# Recognition of a YkgJ family protein by a helical minibinder

A tryptophan sat on a loop of the target, a YkgJ family cysteine cluster protein from Chlamydiia, where it formed a hydrophobic patch with a phenylalanine and a cysteine. An 87-residue minibinder was modelled across this patch and the neighbouring loops and strands. None of the binders was made or assayed; all structures and binding effects were computed.

Target sequence: MSEKRIPMFNEPEKEPLWYTQGLSFECTGCGQCCTGAPGYVWISAEEISLLASHLNLSLDQFSEKYLRKVGNRFSLREHPQTFDCVFLKDKKCEVYAFRPKQCRTFPWWPQLLKSRKDWEEAAIRCEGMRSNAPAVPFETIQHQLSIQASL

Starting binder sequence: QLLPSLKAAFSLAALAAAFADDFDEELEDEMEDDLRYIRDWGLSEADYSEYMQRRMEYYRRQGASARMLRRMRLFMRMVLRRLRASQ

Backbone model:
Amino acid sequence: MSEKRIPMFNEPEKEPLWYTQGLSFECTGCGQCCTGAPGYVWISAEEISLLASHLNLSLDQFSEKYLRKVGNRFSLREHPQTFDCVFLKDKKCEVYAFRPKQCRTFPWWPQLLKSRKDWEEAAIRCEGMRSNAPAVPFETIQHQLSIQASL
Amino acid sequence: QLLPSLKAAFSLAALAAAFADDFDEELEDEMEDDLRYIRDWGLSEADYSEYMQRRMEYYRRQGASARMLRRMRLFMRMVLRRLRASQ
């Protein structure tokens, strides 16, 4: 029996997801996820109504100030020189409590979770991804991913 | 490569749909939105052109096709033509 066949070397039929133990995250309000690159913040009709009401604007007023149409969807606008989200001011989101689902689910996005490398690259800019906060459990991450998928 | 932002959901498919070849009512709405945006921010033609060029370069690095980038350039030109006509 000198040839020890350790079953574990013969057996993983599939690889577990790389973050099954959870991932540390806690937003610090650094603002880096709201700027730095052109992009879209997709916003649903329900979210538009909620934000417009919060800001005491009619839907038309809100649309003119804050939205751009992209095919069949609406996105928040961005500052043309900095690519800041239209609600980013002084490194803070002015409507943080009313963030669209896309923003509310960050960093739990397929694009960031597809590999440890992608996660670590995003963490260069996002202080909350580099935090020592308690790990967010795998089940919570998967729930956030399901919300993101509905976008 | 620029890092993802909350704005960067990286939807090249959605962007391609927005700049489809065929004219439709949704494209007109997008041009009107950009015209209002130009007025609200006080952008010059050069400012808007630079904004769109920086967007096109970013999406090029993200893997956008030459066809999609050409359509974005055409859209930019349509907006600028409308802006000049509205003086």

Each step applied substitutions to the working design, meaning the best binder up to that point.

## The first two helices and the target's strand

Step 1 combined Leu3Lys, Ala18Ser and Asp34Trp. Binder Leu3 had rested against target Arg125 and Ala18 against target Val70, while Asp34 had grazed target Arg77. The prediction was that the set weakened binding greatly, and it was dropped. No reliable complex emerged, so the loss could not be traced to any one substitution.

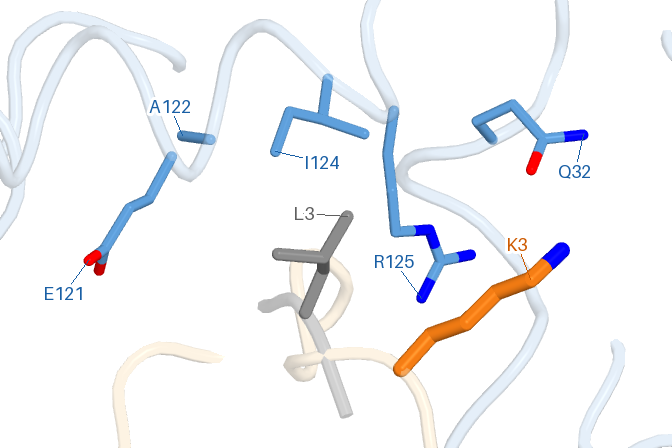
Leu3Lys, with the old side chain in gray, the new in orange, and target residues including Ile124 and Arg125 in blue. In every panel, a dashed line is a polar contact in that particular model; only those that persist from model to model count as bonds in the text.

Step 2 made Glu30Leu in helix 2, where the glutamate had lain against target Lys69 and hydrogen-bonded to the backbone of target Gly71. As a result, predicted affinity was lost, and the glutamate stayed. Leucine only skimmed target Lys69, Val70 and Gly71, and binder Asp33 lost its bond to the Lys69 backbone. A new salt bridge from binder Glu26 to that lysine apparently could not make up for the missing hydrogen bonds.

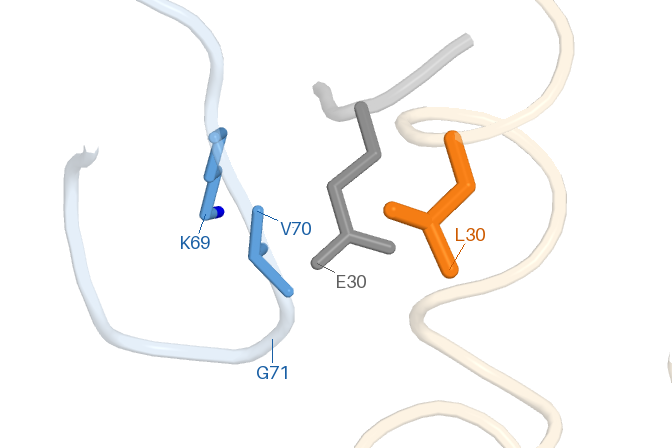
Glu30Leu beside target Lys69, Val70 and Gly71.

Step 3, Ala14Ile, enlarged a helix 1 residue that had touched target Trp42. It appeared to impair modelled binding and was set aside. Isoleucine reached target Arg73 as well as Trp42, but binder Lys7 parted from target Cys85, and binder Ala18 from target Val70. The branched side chain may have nudged the helix out of its seat.

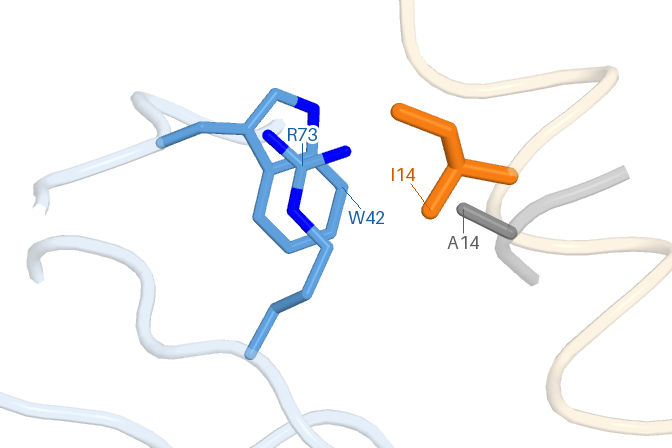
Ala14Ile with target Trp42 and Arg73.

Step 4 brought Lys7Tyr, Asp34Tyr and Asp47Glu. Binder Lys7 had formed a salt bridge with target Glu78 and hydrogen bonds to the target backbone at Ala37, Tyr40 and Phe83; the aspartates had only brushed target Arg77 and Gln81, respectively. Binding was expected to be far weaker, and the starting design stood. No dependable pose was found. Removing the lysine's charge from its polar niche was a plausible cause, though it was not tested alone.

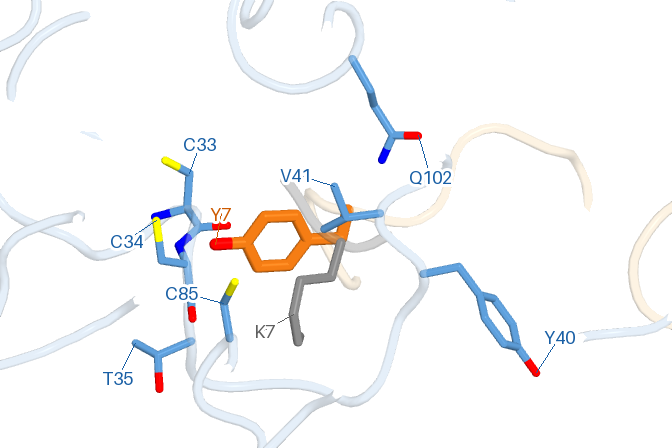
Lys7Tyr among target residues including Cys33, Tyr40, Val41 and Cys85.

## The rim of the interface

Step 5 made Gln62Tyr in helix 3, where the glutamine had no lasting contact with the target. With this substitution, predicted affinity was gained, and the variant became the working design. The tyrosine found no steady partner either, but binder Tyr59 acquired a hydrogen bond to the backbone of target Gly39. The benefit may have been indirect, through the placement of helix 3.

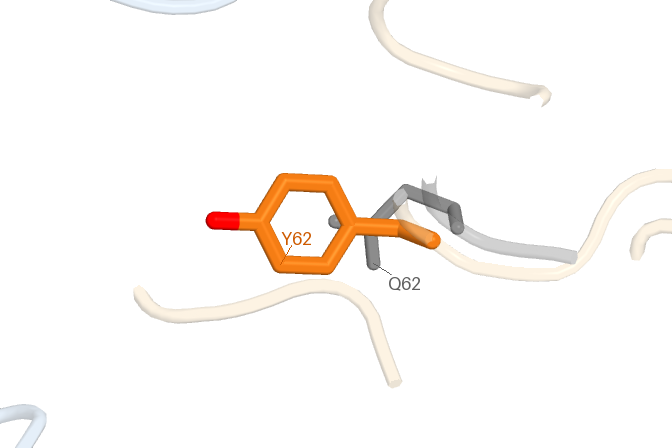
Gln62Tyr, with no target residue near enough to be drawn.

Step 6 joined Ala9Phe, Ala18Leu, Glu26Tyr and Asp40Phe. Binder Ala9 had lacked a steady partner, and Ala18 had grazed target Val70 and Gly71. Binder Glu26 had lain against target Lys69, Gly71 and Asn72, and binder Asp40 had formed a salt bridge with target Arg77. The set appeared to improve computed binding, and all four were carried forward.

The new Phe9 met target Trp109 and Gln111, and Tyr26 covered target Gly71 and Asn72, while binder Leu18 and Phe40 made no persistent contact. Binder Tyr58 also bonded to the backbone of target Gly36, although the Tyr59 bond from step 5 disappeared. Added aromatic packing may have outweighed the lost salt bridge, but no single substitution could be credited.

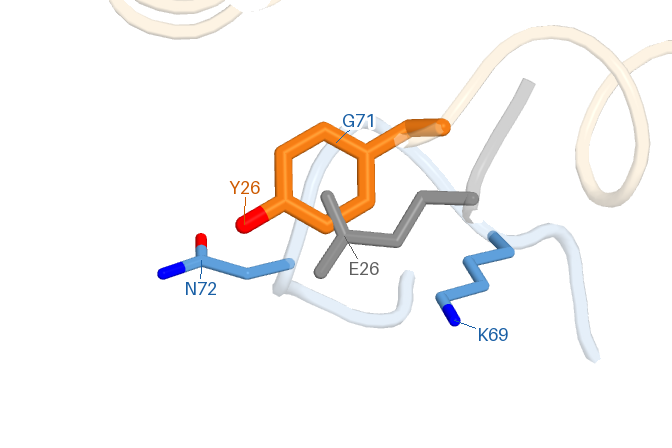
Glu26Tyr beside target Lys69, Gly71 and Asn72.

## The Trp109 patch and the binder's loops

Step 7 comprised Pro4Arg, Leu6Phe and Met76Arg. Binder Leu6 had occupied the patch of target Cys33, Phe106 and Trp109; Pro4 had brushed target Arg125, and binder Met76 had no regular target contact. The prediction was that binding remained about the same, so none was kept. Phenylalanine retained the patch and extended to target Gln32, Ala122, Arg125 and Cys126, while the new arginines contributed little or no contact. Binder Tyr58 lost its bond to target Gly36, which may have offset the wider packing.

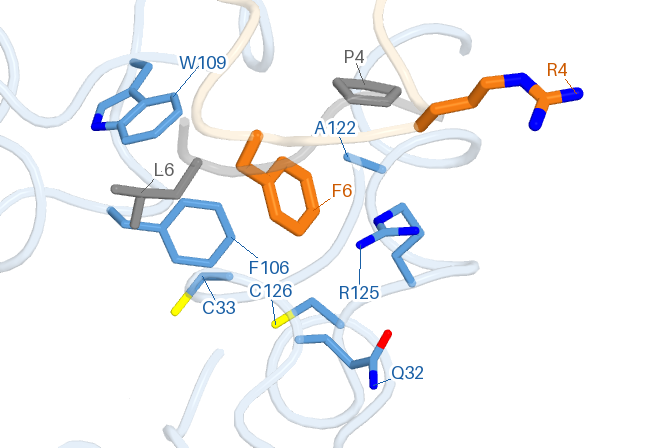
Leu6Phe and Pro4Arg with target residues including Phe106, Trp109 and Arg125.

Step 8, Ala8Gly, removed a methyl group from a residue that had lightly touched target Pro38 and Gly39. Predicted affinity was neither clearly gained nor lost, and alanine stayed. Glycine made only glancing contacts, and binder Ser11, Ala14 and Tyr58 lost interactions with target Tyr40, Trp42 and Gly36, respectively. The contacts did not explain why this cost so little.

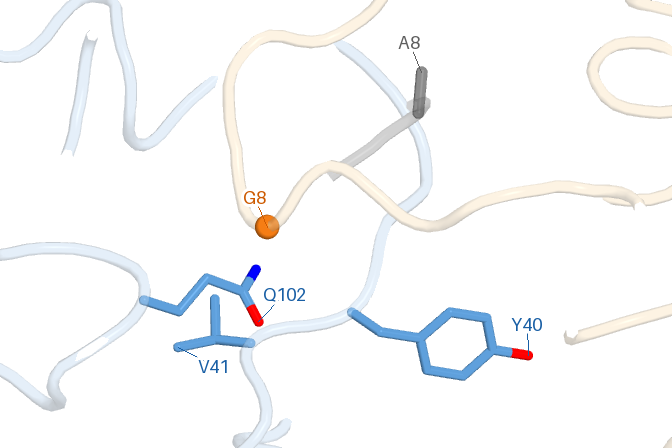
Ala8Gly, with the old binder laid onto the new pose, near target Tyr40, Val41 and Gln102.

Step 9 introduced Ser5Ile, Glu30Lys and Leu43Ile. Binder Ser5 had skimmed target Thr35, Ala37 and Arg125, Glu30 had bonded to the target Gly71 backbone, and Leu43 had leaned on target Pro80. The combination appeared to impair modelled binding severely and was discarded. It yielded no trustworthy pose. Loss of the glutamate's hydrogen bond would agree with step 2, but either loop substitution could have contributed.

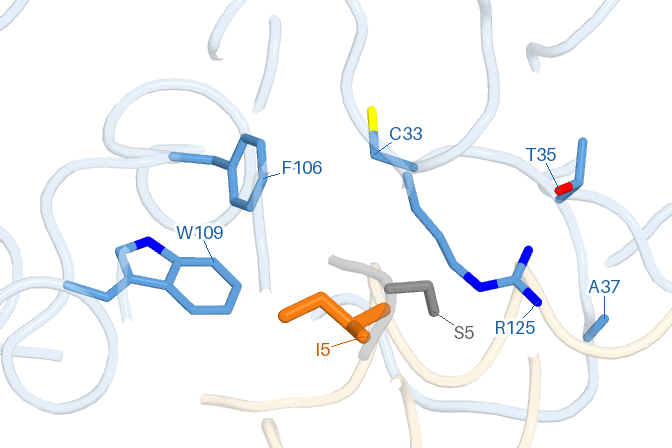
Ser5Ile near target residues including Thr35, Ala37 and Arg125.

Step 10 made Ser65Thr, in a binder loop with no sustained target contact. Binding was predicted to weaken greatly, and serine was retained. Threonine also stayed off the target, yet binder Phe9 left target Trp109 and binder Tyr26 left target Gly71 and Asn72, while helix 2 picked up contacts with target Arg68 and Lys69. The branched residue perhaps altered the loop and shifted the helices; no local contact explained so large an effect.

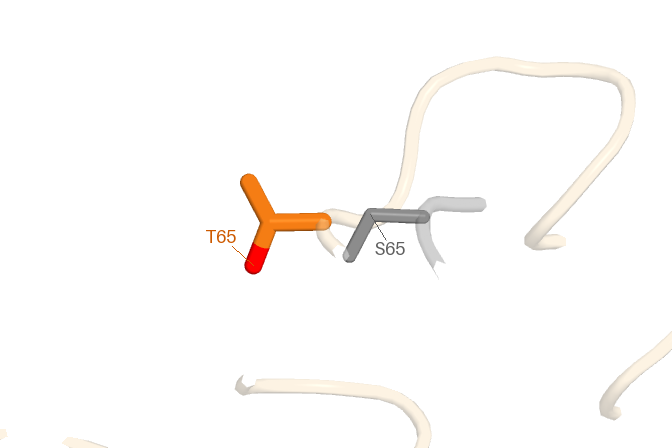
Ser65Thr, with no target residue within drawing distance.

Step 11 combined Leu3Met, Phe10Tyr, Asp33Asn and Arg55Gly. Binder Leu3 had touched target Ile124 and Arg125, and Phe10 had nestled among target residues including Trp42, Gln102 and Trp109. Binder Asp33 had hydrogen-bonded to target Lys69 and Arg77, and Arg55 had engaged target Pro38, Tyr40, Glu78 and Phe83. As a result of the set, much predicted affinity was lost, and it went no further. The binder could not be placed with confidence. Glycine would erase the arginine's side-chain interactions and might loosen helix 3, though its share of the loss was unknown.

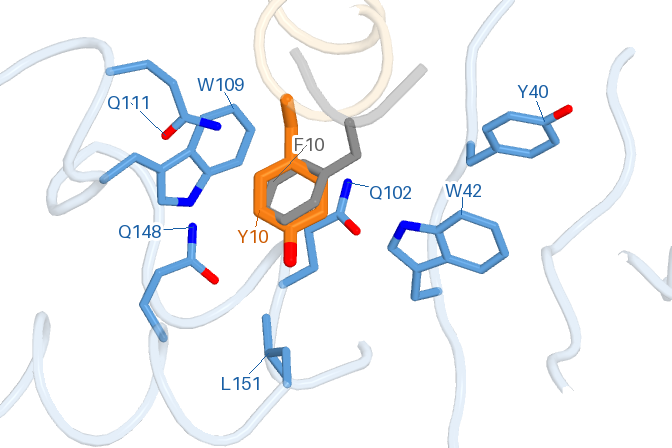
Phe10Tyr among target residues including Trp42, Gln102 and Trp109.

Step 12 grouped Leu3Pro, Pro4Arg and Leu6Phe. Binder Leu3 had rested on target Ile124 and Arg125, Pro4 had grazed that arginine, and Leu6 had sat in the hydrophobic patch. The group appeared to have little effect on computed binding and was not adopted. Phenylalanine spread as in step 7, but the new Pro3 and Arg4 scarcely reached the target, and binder Tyr58 again lost its bond to target Gly36. Gains and losses may have cancelled.

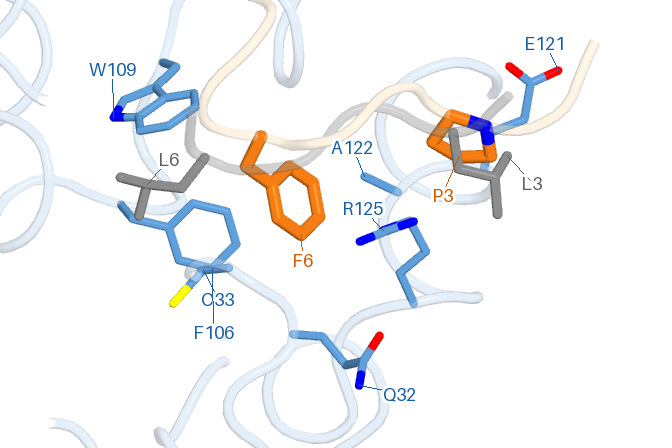
Leu6Phe and Leu3Pro with target residues including Trp109, Glu121 and Arg125.

Step 13 made Leu6Phe, Ser11Ala and Ala17Val. Binder Leu6 had contacted target Cys33, Phe106 and Trp109, Ser11 had lain against target Tyr40, and binder Ala17 had no steady partner. The prediction was that these strengthened binding, and all three entered the working design.

Binder Phe6 made its broader contacts again, Ala11 stayed on target Tyr40, and binder Val17 remained off the interface. Binder Leu2 settled on target Glu121 and Arg125, and the backbone of binder Leu3 bonded to that arginine, although binder Tyr51 and Tyr58 lost hydrogen bonds. Leu6Phe had twice brought no net gain alongside Pro4Arg, so it may have needed the proline. Alternatively, the benefit came from its companions, for instance through alanine's preference for helices.

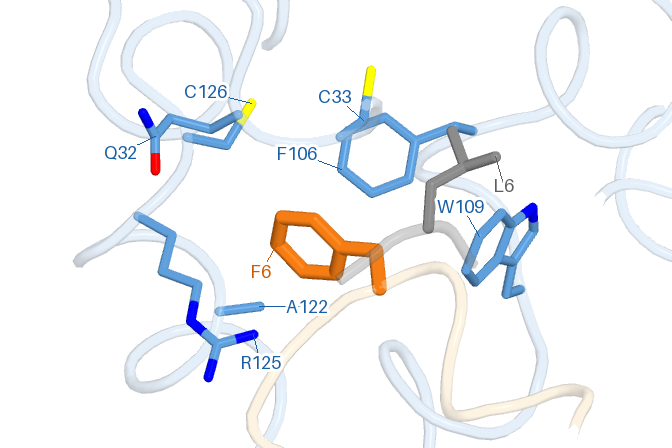
Leu6Phe amid target Gln32, Cys33, Phe106, Trp109, Ala122, Arg125 and Cys126.

## The target loops around Pro38 and Phe83

Step 14 brought Glu30Ile, Arg55Pro and Tyr58Ala. Binder Glu30 had bonded to target Gly71. Binder Arg55 and Tyr58 had both pressed on target Pro38 and Phe83, with the arginine also hydrogen-bonding to target Tyr40. Predicted affinity fell steeply as a result, and the set was rejected. No credible complex remained to inspect. Proline probably disrupted helix 3, while the other substitutions removed a hydrogen-bonding group and an aromatic ring.

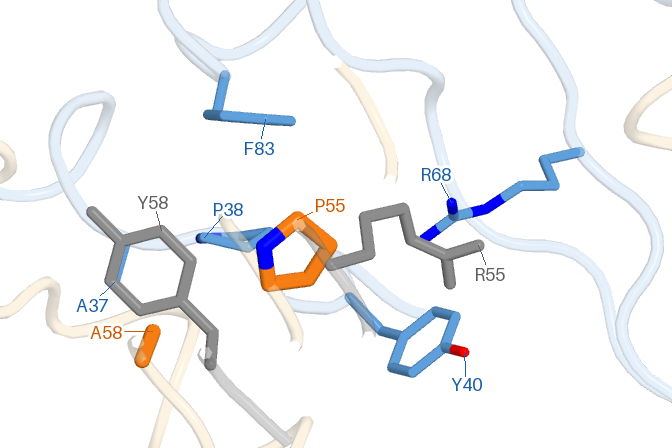
Arg55Pro and Tyr58Ala with target Ala37, Pro38, Tyr40, Arg68 and Phe83.

Step 15, Glu50Asp, shortened a helix 3 side chain that had no lasting target contact. It appeared to leave modelled binding essentially unchanged, and glutamate stayed. Aspartate likewise found no partner, though binder Arg54 gained a bond to the backbone of target Pro80. Keeping the same charge outside the interface presumably disturbed little.

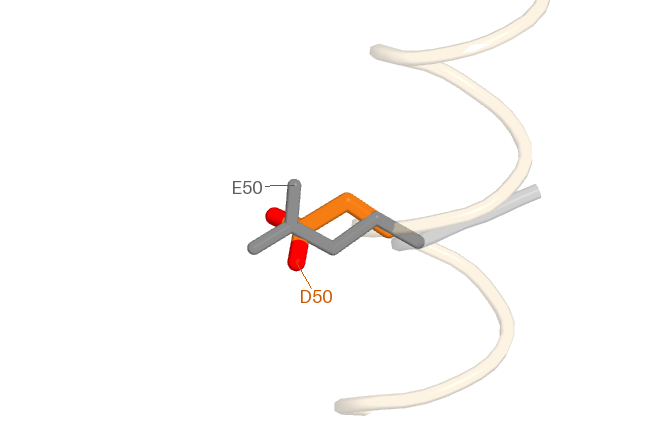
Glu50Asp, with no target residue close enough to appear.

Step 16 combined Pro4Gln, Lys7Tyr and Arg54Trp. Binder Pro4 had rested on target Ala37, and Lys7 had held target Glu78 and the surrounding backbone. Binder Arg54 had bonded to the target Gln81 backbone and lain against target Phe83. Binding was expected to be far weaker, and the working design was left as it was. No reliable pose emerged. The parallel with step 4 cast suspicion on Lys7Tyr, although neither step isolated it.

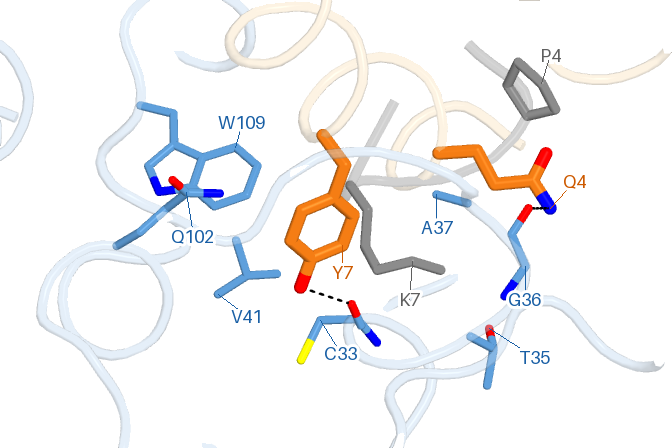
Lys7Tyr and Pro4Gln near target residues including Gly36, Ala37 and Val41.

## The interface as a whole

The best design was that of step 13, with a confidently modelled interface and predicted binding far better than at the start. It carried Leu6Phe, Ala9Phe, Ser11Ala, Ala17Val, Ala18Leu, Glu26Tyr, Asp40Phe and Gln62Tyr.

Final binder sequence: QLLPSFKAFFALAALAVLFADDFDEYLEDEMEDDLRYIRFWGLSEADYSEYMQRRMEYYRRYGASARMLRRMRLFMRMVLRRLRASQ

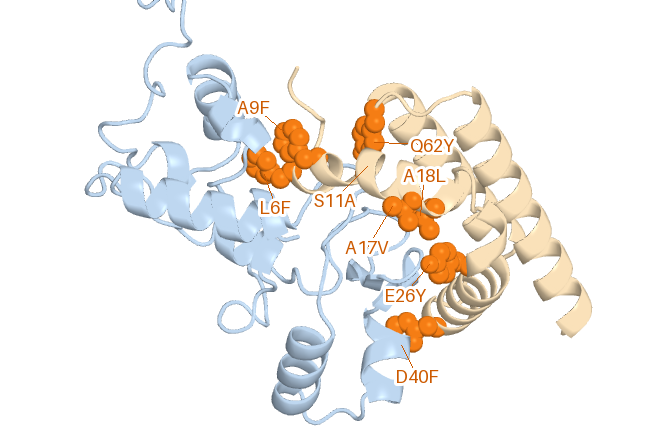
The final complex, with the target in pale blue, the binder in pale orange, and side chains that differ from the start as orange spheres.

The predictions favored an aromatic face on helix 1, with phenylalanines at binder positions 6, 9 and 10 around target Trp109, and small residues at 11 and 14 against target Tyr40 and Trp42. They also favored lysine at binder position 7, pairing with target Glu78 and bonding to nearby backbone.

On helix 2, the preferred residues were Tyr26, Glu30 and Asp33, lining the target from Lys69 to Asn72, while binder Tyr37 and Trp41, never varied, covered target Pro80. On helix 3, Arg54, Arg55 and Tyr58 gathered around target Phe83, and tyrosine was favored over glutamine at position 62.

The clearest things to avoid, each tried alone, were isoleucine at binder position 14, leucine at 30 and threonine at 65. Evidence from combined substitutions also argued against tyrosine at 7 and helix-breaking residues at 55. Overall, the predictions favored adding aromatic packing while keeping the polar anchors at binder positions 7, 30, 33 and 55.